Mutations in a minibinder against a Mesorhizobium membrane-anchored protein

The target is a membrane-anchored protein from Mesorhizobium, possibly a single domain of it.

Target sequence: MKTPLLDFLPIFSKPTLRLPRATGPALVMGSAPNFRLPEGHGVDWALVTVNASQLLAETFGLRLPDIAVIRRGILVGASEQDFYKRDLLKGRQAKHLIVPVWPDVEDKLKAGCRTFNYGFDTLQALTKWQLANIVWRLSGKYHVSRGWHRKISTGAFAIMLTRFAGFAPVVVSGFSLSQAGHGYDTRNAFRYHADEDAELLRLVVSRGEPIYAEDRDFAAETGLPLWQGQMP

Starting binder sequence: SELERIARILEEFISVVEEGLALFNLPEDYQKDENYEGESPEEIQAIVDADDAEFEAMKQLHEATLEAVRAAI

The predicted pose of the binder on its target:
């Protein structure tokens, strides 16, 4: 990309994340009941949580996410699930909050966080086009939703975001494309997006990105290599 | 062939945007979305309108860019 005019186009304009330099291993933590700490996990791993998964992280002694990826609805929405998850997260915090949103502005999201005392050092909202750029850089596919059409989960995005940020290896745990429920919550959430998630993650695998699944079933569903403690 | 590679990327992006524009962009599509479920009808309509305008703008911008890239080949 050597033409300056191209840098204004979303497909060619690489997003700049408001994160400190990202190096070393990261755990991307979902909230599915199958969560387990990966073999060889330690204090030098970055913690990336998805939505309310930091509640489950706390039961394993992991109290402060380096990155929390939280969908806009949890912060500013009005659904029963939004209120419930906001109540779960009340008074908690993360170092860097990333919100995959459209079309909200960051001031609205900050106001939402204040209503349940959710703290952060930085907040960054990503436009749908920045999300698509990140997904494209990881998968080779430019993937954009409209409403619920062609949606991917916050979790699938968080996996790709973590690798895009520079972490390696990226190990994911607590995700399932087929299993309902959460490890922190006795009320089940309906699983959407499984087909899109699986497709994009398989594309990412085909590109050789250092992303691993801790869970054997999730590895099979996505094609992600199984994590067996492959620390360099 | 760098301009040809750029043209192919632009064509793929435009195709994605055109596929999106061919989908109905209706308030109920957002009410099914976990990020927008429970939003007021007024907020949903504003989101629908903004999404339509943004997709059209993205299409126009990238089509103009593709035309310029092709002319430089």
């Amino acid at each position: 990309m050597k033409t300056p005019l191209l840098d204004f186009l979303p497909i060619f304009s690489k997003p700049t994340l408001r994160l400190p330099r990202a190096t070393g291993p990261a755990l991307v933590m979902g909230s599915a009941p199958n969560f387990r700490l990966p073999e060889g996990h330690g204090v030098d791993w970055a913690l990336v949580t998805v939505n309310a998964s930091q509640l489950l992280a706390e039961t394993f002694g992991l109290r402060l996410p380096d990155i929390a990826v939280i969908r806009r609805g949890i912060l500013v929405g009005a659904s029963e699930q939004d209120f419930y998850k906001r109540d779960l997260l009340k008074g908690r915090q993360a170092k860097h909050l990333i919100v995959p949103v459209w079309p909200d502005v960051e001031d609205k999201l900050k106001a939402g966080c204040r209503t349940f005392n959710y703290g952060f050092d930085t907040l960054q909202a990503l436009t749908k086009w920045q999300l698509a750029n990140i997904v494209w850089r990881l998968s080779g596919k430019y993937h954009v939703s409209r409403g619920w059409h062609r949606k991917i989960s916050t979790g699938a995005f968080a996996i790709m975001l973590t690798r895009f940020a520079g972490f390696a290896p990226v190990v994911v745990s607590g995700f399932s494309l087929s299993q309902a429920g959460h490890g922190y919550d006795t009320r089940n959430a309906f699983r959407y997006h499984a087909d899109e998630d699986a497709e994009l993650l398989r594309l990412v695998v085909s590109r050789g990105e250092p992303i691993y699944a801790e869970d054997r079933d999730f590895a099979a569903e996505t094609g992600l290599p199984l994590w067996q403690g492959q620390m360099p | 062939s760098e301009l040809e590679r750029i043209a192919r990327i632009l064509e793929e992006f435009i195709s994605v945007v055109e596929e999106g524009l061919a989908l109905f962009n209706l308030p109920e599509d957002y009410q099914k979305d976990e990020n927008y479920e429970g939003e007021s009808p007024e907020e949903i309509q504003a989101i629908v309108d903004a999404d339509d305008a943004e997709f059209e703008a993205m299409k126009q911008l990238h089509e103009a860019t593709l035309e310029a890239v092709r002319a430089a080949i």

All structures and binding outcomes here are computer predictions, not measurements.

Trial 1 makes I9L+E19I in the binder's first helix, where Ile9 rests against target Ile11, Phe12 and Trp136, and Glu19 forms a salt bridge with target Arg150. Computed binding goes down sharply, and the starting design remains the running best. The binder shifts, leaving Leu9 without a steady partner and Ile19 against target Phe12 and Tyr142. Binder Ile6, Leu10 and Phe13 also lose hydrophobic contacts, so a displaced helix may be the cause.

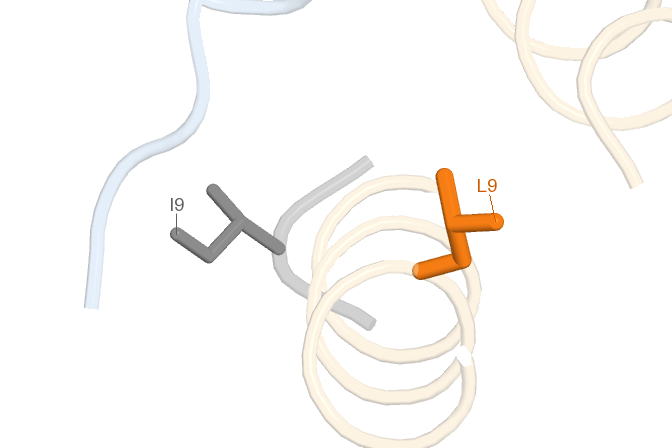
I9L, with the old binder laid onto the new pose and no target residue near enough to draw; close-ups show old side chains in gray, new ones in orange and target residues in blue. Each close-up shows one of several predicted models, with close polar atoms joined by dashes; some don't hold up in repeat predictions, and the text doesn't count them.

Trial 2 tests F13W+Y36W+E37Q. Phe13, in the first helix, contacts target Trp129 and Tyr142; in the long loop, Tyr36 grazes target Arg72 and Trp102, and Glu37 touches target Ser79. The combination is predicted to boost binding and becomes the running best. In a shifted pose, Trp13 meets target Phe12, Trp136 and Tyr142, Gln37 makes a backbone hydrogen bond with target Glu80, and Trp36 stays peripheral. The larger ring at 13 plausibly fills the aromatic patch better, though its contribution is not isolated.

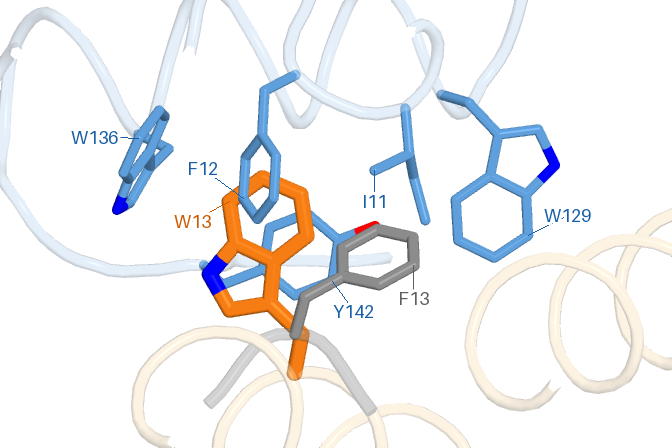
F13W with target Ile11, Phe12, Trp129, Trp136 and Tyr142.

Trial 3 applies N25G+W36Y to two loop residues with only glancing contacts, Asn25 near target Arg146 to Trp148 and Trp36 near target Arg72, Ser79 and Lys151. Computed binding holds about level, and the running best stands. Tyr36 lies against target Arg72 and hydrogen-bonds to the backbone of target Trp102, while Gly25 remains marginal. Neither original side chain appears essential.

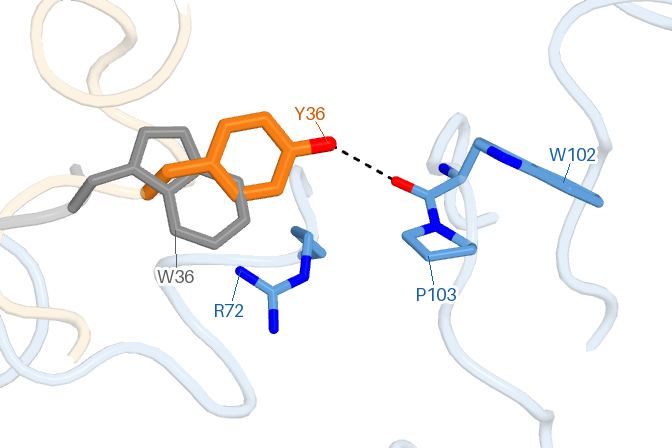
W36Y with target Arg72, Trp102 and Pro103, the old binder laid onto the new pose.

Trial 4 introduces W13D+M58Y. Trp13 sits among target Phe12, Trp136 and Tyr142, and Met58, in the third helix, touches target Ile11 and Trp129. This variant is expected to be a much weaker binder. The pose moves and Asp13 retains only target Phe12, although Tyr58 adds target Pro10 and a hydrogen bond to the backbone of target Ile11. A small, charged side chain probably suits the aromatic patch poorly.

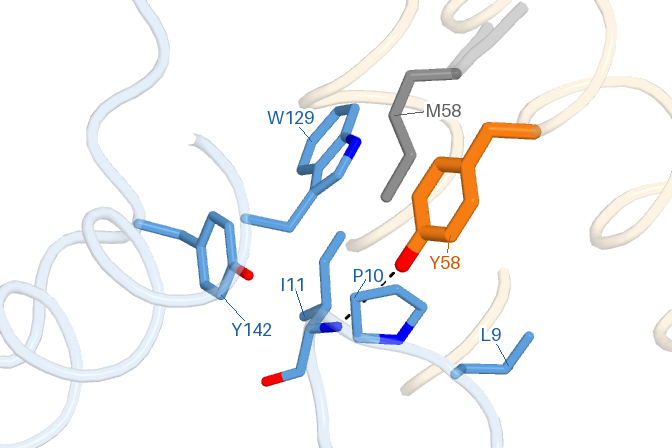
M58Y with target Leu9, Pro10, Ile11, Trp129 and Tyr142.

Trial 5 combines V17A+E39K+E54R. Val17 in the first helix and Glu54 in the third both contact target Trp129, with Glu54 also hydrogen-bonding to it and touching target Lys128. Loop residue Glu39 hydrogen-bonds to the backbone of target Ala78. The set is predicted to diminish binding greatly. Ala17 loses its contact, Arg54 moves to target Trp102, and Lys39 lies near target Arg72. Both the uncovering of target Trp129 and repulsion between positive charges may contribute.

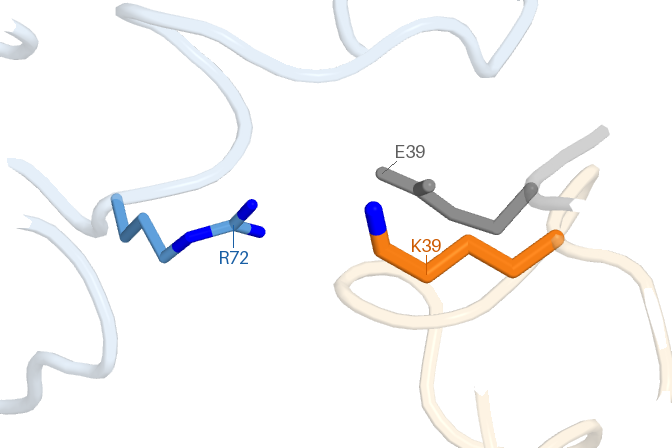
E39K with target Arg72, the old binder laid onto the new pose.

Trial 6 places E19K+L21K in the first helix, where Glu19 pairs with target Arg150 and Leu21 brushes target Arg146. Predicted binding is essentially unchanged, and the pair is not kept. Lys19 has no lasting partner and Lys21 stays at the margin. The salt bridge therefore seems dispensable, and its loss is unlikely to explain trial 1 alone.

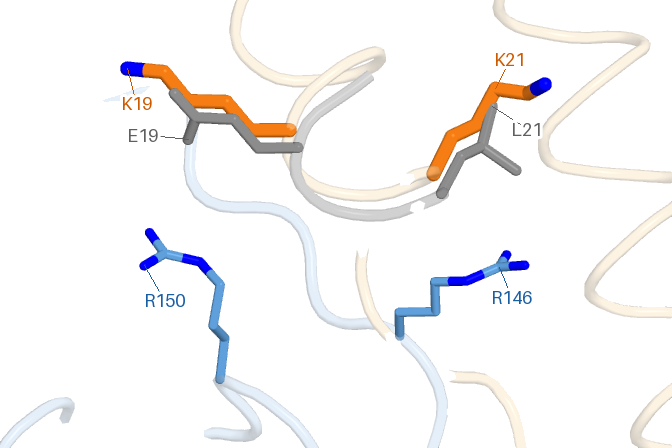
L21K and E19K with target Arg146 and Arg150.

Trial 7 makes L23F+E39A+F55M. Leu23, just past the first helix, lies against target Arg146, His149 and Arg150; Glu39 holds the backbone of target Ala78; and Phe55, in the third helix, covers target Lys128, Trp129, Val144 and Arg146. These mutations are expected to hurt. Phe23 keeps target His149 and bonds to target Arg146 through its backbone, Ala39 loses contact, and Met55 gives up target Trp129 and Arg146. A flat ring may span that surface better than methionine, but all three sites lose something.

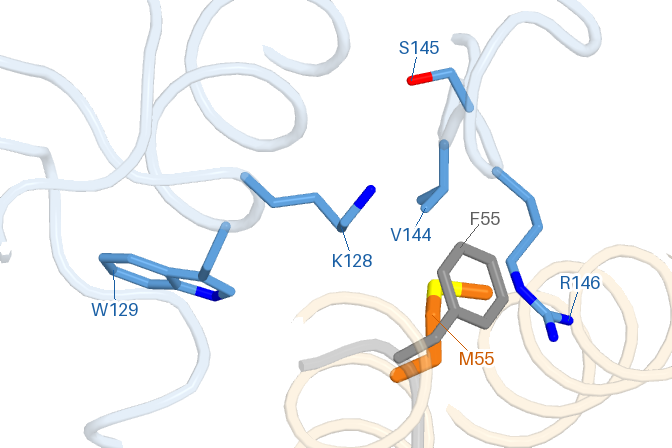
F55M with target Lys128, Trp129, Val144, Ser145 and Arg146.

Trial 8 tries W13Y+F24Y. Trp13 occupies the patch of target Phe12, Trp136 and Tyr142, while the backbone of loop residue Phe24 hydrogen-bonds to target His149. Computed binding goes down. Tyr24 preserves that bond, but Tyr13 touches target Ile11 and Tyr142 without reaching Phe12 or Trp136. The smaller ring at 13 is the likelier cause.

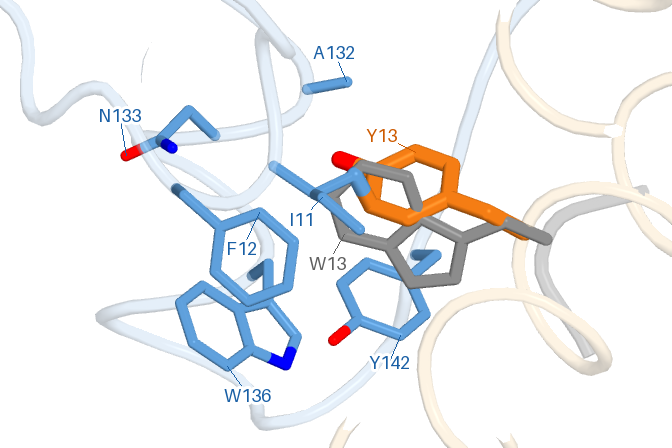
W13Y with target Ile11, Phe12, Ala132, Asn133, Trp136 and Tyr142.

Trial 9 tests E19F+L23A+E39D. Glu19 and Leu23 both meet target Arg150, Leu23 also touches target Arg146 and His149, and Glu39 lies along target Gly77 and Ala78. A weaker binder is expected. Phe19 only skims target Arg150, Ala23 has no stable contact, and Asp39 trades its former partners for a salt bridge with target Arg72. The new charge pair apparently cannot offset the contacts lost at 23 and 39.

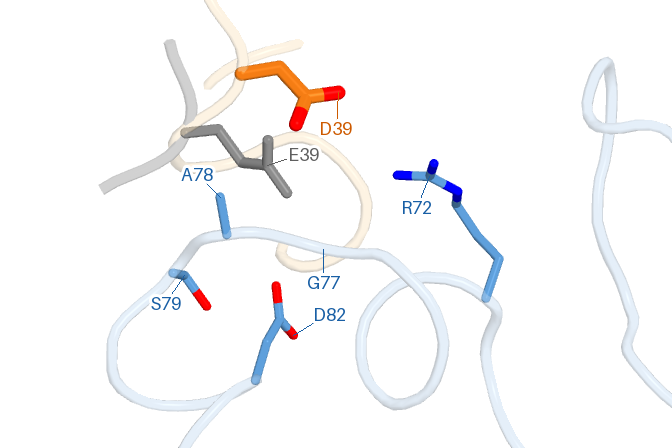
E39D with target Arg72, Gly77, Ala78, Ser79 and Asp82.

Trial 10 introduces I9D+L21E+E43D. Ile9 touches target Phe12, Leu21 is marginal beside target Arg146, and Glu43, in the third helix, forms salt bridges with target Arg72 and Lys108. The mutations are predicted to diminish binding. Asp9 stays by target Phe12 and hydrogen-bonds to target Tyr142, Glu21 remains peripheral, and Asp43 loses its salt bridges. Aspartate may be too short at 43 and too polar at 9.

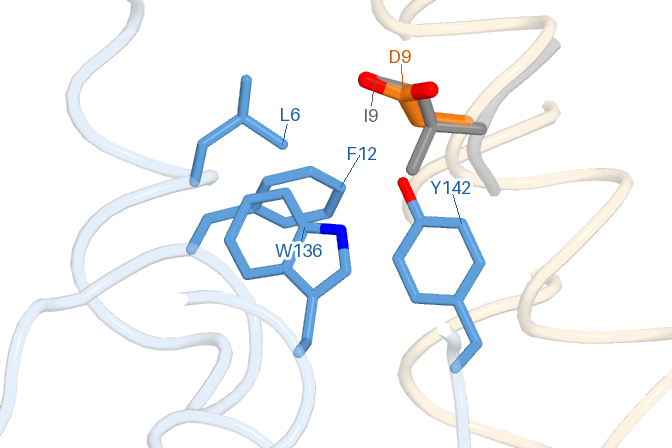
I9D with target Leu6, Phe12, Trp136 and Tyr142.

Trial 11 applies V16R+L21M+D52Y. In the first helix, Val16 contacts target Tyr142 and Val144 and Leu21 grazes target Arg146, which also pairs with Asp52 of the third helix. Computed binding hardly moves, so the running best is retained. In an altered pose, Arg16 keeps target Tyr142 but approaches the like charge of target Arg150, and Met21 stays marginal. Tyr52 rests against target Arg146, perhaps compensating for the lost salt bridge.

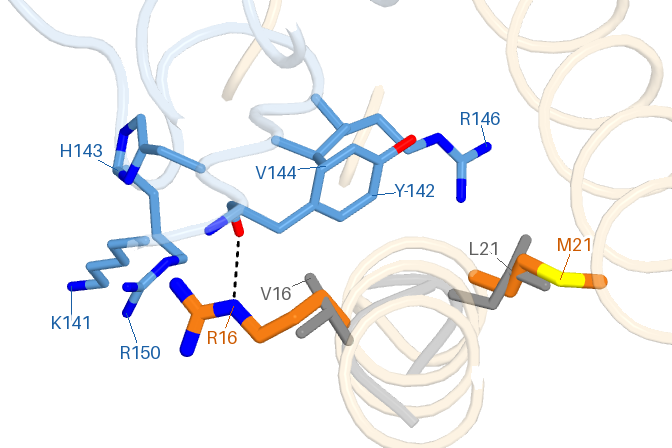
V16R and L21M with target Lys141, Tyr142, His143, Val144, Arg146 and Arg150.

Trial 12 makes I9L+M58Q, where Ile9 touches target Phe12 and Met58 touches target Ile11 and Trp129. Computed binding goes up, and this becomes the running best. Leu9 reaches target Trp136 as well as Phe12, while Gln58 keeps only target Trp129. Leucine's shape may fit better here, although M58Q could also contribute. I9L made no steady contact in trial 1, so its value seems to depend on the surrounding residues and pose.

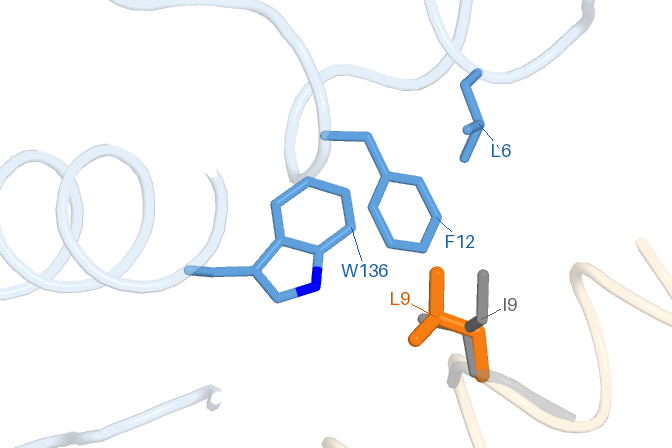
I9L with target Leu6, Phe12 and Trp136.

Trial 13 restores three starting residues with W13F+W36Y+Q58M. Trp13 contacts target Ile11, Phe12, Trp136 and Tyr142, Trp36 hovers near target Arg72, and Gln58 touches target Trp129. The reversions are expected to hurt. As the binder shifts, Phe13 exchanges target Phe12 and Trp136 for Pro10 and Trp129, Tyr36 settles on target Arg72, and Met58 contacts target Pro10 and Trp129. Since W36Y was tolerated in trial 3, positions 13 and 58 are the likelier sources.

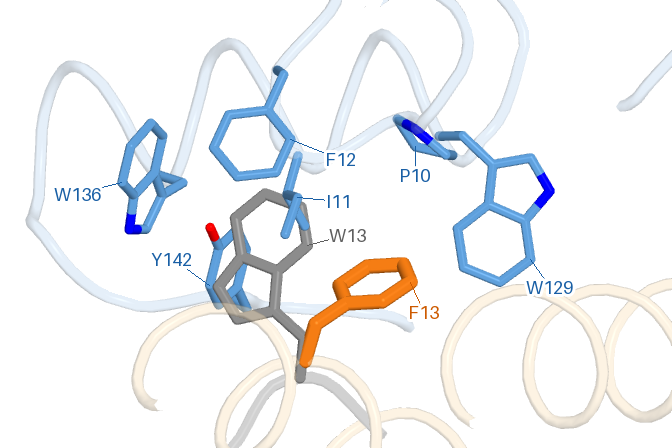
W13F with target Pro10, Ile11, Phe12, Trp129, Trp136 and Tyr142.

Trial 14 combines E19N+D29S+G38K. Glu19 pairs with target Arg150, Asp29 in the second helix touches target Trp148, and loop residue Gly38 skirts target Ala78 and Ser79. Computed binding goes down steeply. Asn19 loses contact, Ser29 hydrogen-bonds to the backbone of target Arg146, Trp148 and His149, and Lys38 touches target Ala78. These contacts do not readily explain the drop, though the shifted pose separates binder Trp13 from target Trp136.

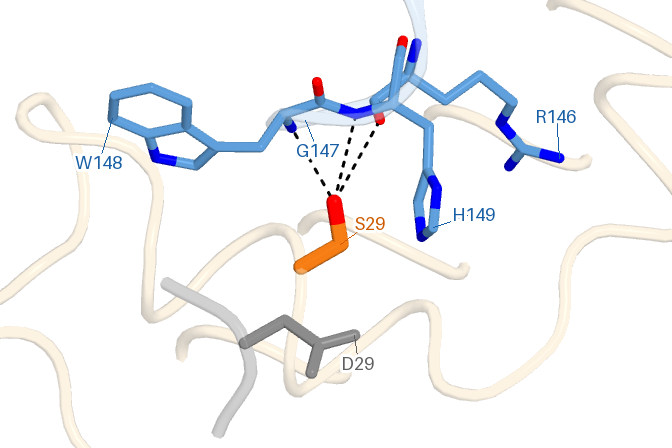
D29S with target Arg146, Gly147, Trp148 and His149.

Trial 15 tests E39P+D51F+E54D. Glu39 bonds to the backbone of target Ala78. In the third helix, Asp51 forms salt bridges with target Lys128 and Arg146 and a hydrogen bond to the backbone of target Gly147, while Glu54 contacts target Trp102 and Trp129. The variant is expected to be a far weaker binder. It cannot be placed reliably on the target, so its contacts are unknown. Phenylalanine cannot replace the charge pairing of Asp51, and proline may distort the loop.

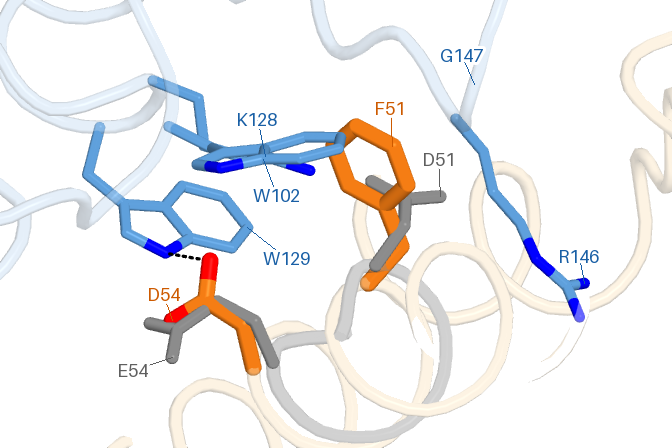
D51F and E54D with target Trp102, Lys128, Trp129, Arg146 and Gly147.

Trial 16 introduces I6P+F24Y+E39K. Ile6, early in the first helix, contacts target Leu5, Leu6 and Phe12, while Phe24 and Glu39 hydrogen-bond to target His149 and Ala78, respectively. The set is predicted to diminish binding severely. Pro6 retains only target Leu6, Tyr24 keeps its backbone bond, and Lys39 again sits near target Arg72. Proline probably disturbs the helix, and charge repulsion may add to the cost.

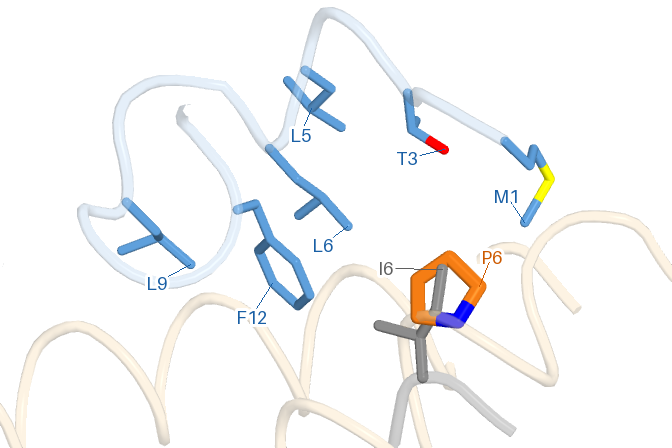
I6P with target Met1, Thr3, Leu5, Leu6, Leu9 and Phe12.

Trial 17 makes the loop mutations L23Y+D33V+W36D. Leu23 lies against target Arg146, His149 and Arg150, and Asp33 pairs with target Lys151, which Trp36 brushes. They are expected to hurt considerably. The binder moves, with Tyr23 keeping only target His149, Val33 touching target Gly147, Trp148 and Lys151, and Asp36 bonding backbone to backbone with target Ala78. The lost salt bridge and reduced contact at 23 are plausible causes.

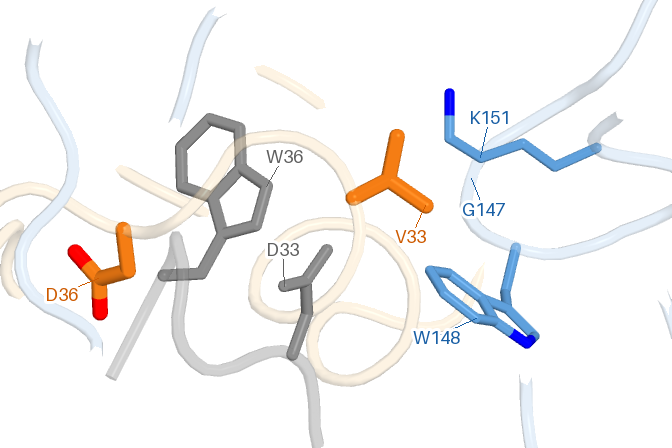
D33V and W36D with target Gly147, Trp148 and Lys151, the old binder laid onto the new pose.

Trial 18 applies Y30M+D33F+N35W. Tyr30, in the second helix, contacts target Gly147 and Trp148; in the loop, Asp33 pairs with target Lys151 and Asn35 hydrogen-bonds to target Arg71 and Ser79. Computed binding goes down by a wide margin. Met30 and Phe33 both touch target Trp148, and Trp35 lies against target Lys151 and His193. Hydrophobic bulk appears a poor substitute for the loop's polar bonds.

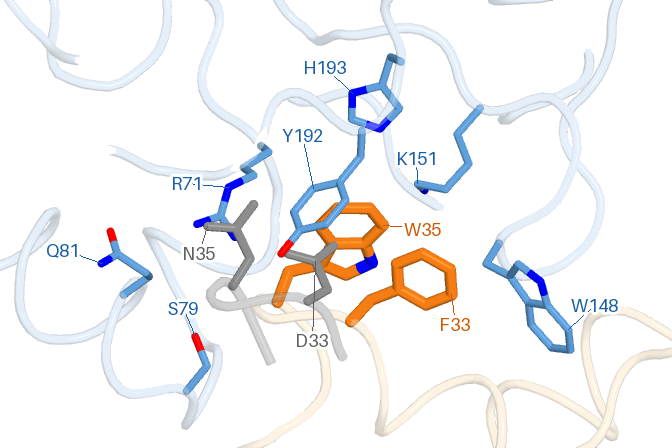
N35W and D33F with target Arg71, Ser79, Gln81, Trp148, Lys151, Tyr192 and His193.

The best design overall is that of trial 12, carrying I9L+F13W+Y36W+E37Q+M58Q. It has a confidently modelled interface and is expected to be a much stronger binder than the start.

Final binder sequence: SELERIARLLEEWISVVEEGLALFNLPEDYQKDENWQGESPEEIQAIVDADDAEFEAQKQLHEATLEAVRAAI

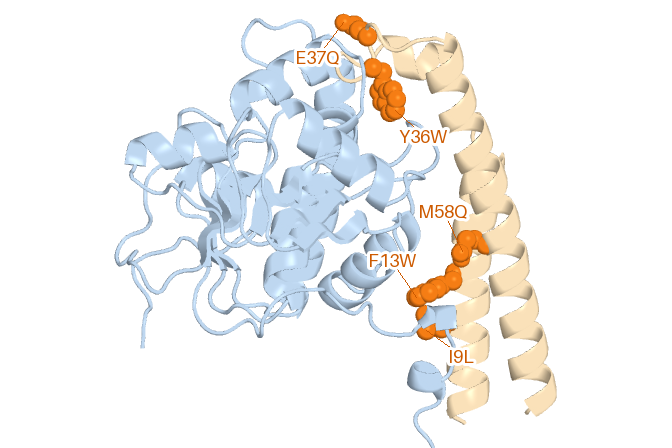
The final complex, with the target pale blue, the binder pale orange and side chains that differ from the start as orange spheres.

The predictions favor a hydrophobic first helix, with binder Ile6, Leu9, Leu10 and Trp13 covering the patch around target Phe12, Trp136 and Tyr142, and Val17 joining Phe55 against target Trp129. Every variant that replaces Trp13 or Leu23 has lower computed binding. Toward the target's basic residues, they favor acidic binder side chains: Asp33 for Lys151, Glu43 for Arg72 and Lys108, and Asp51 for Lys128 and Arg146. They also favor keeping binder Asn35 and Glu39 for their hydrogen bonds, whereas binder positions 21, 25 and 36 and the salt bridges at 19 and 52 look less critical.

Because mutations were always tested in groups, these assignments remain inferences. The predictions argue against charge or smaller rings in the aromatic patch, proline in the first helix, lysine at binder position 39, and hydrophobic replacements for the polar residues at 33, 35 and 51.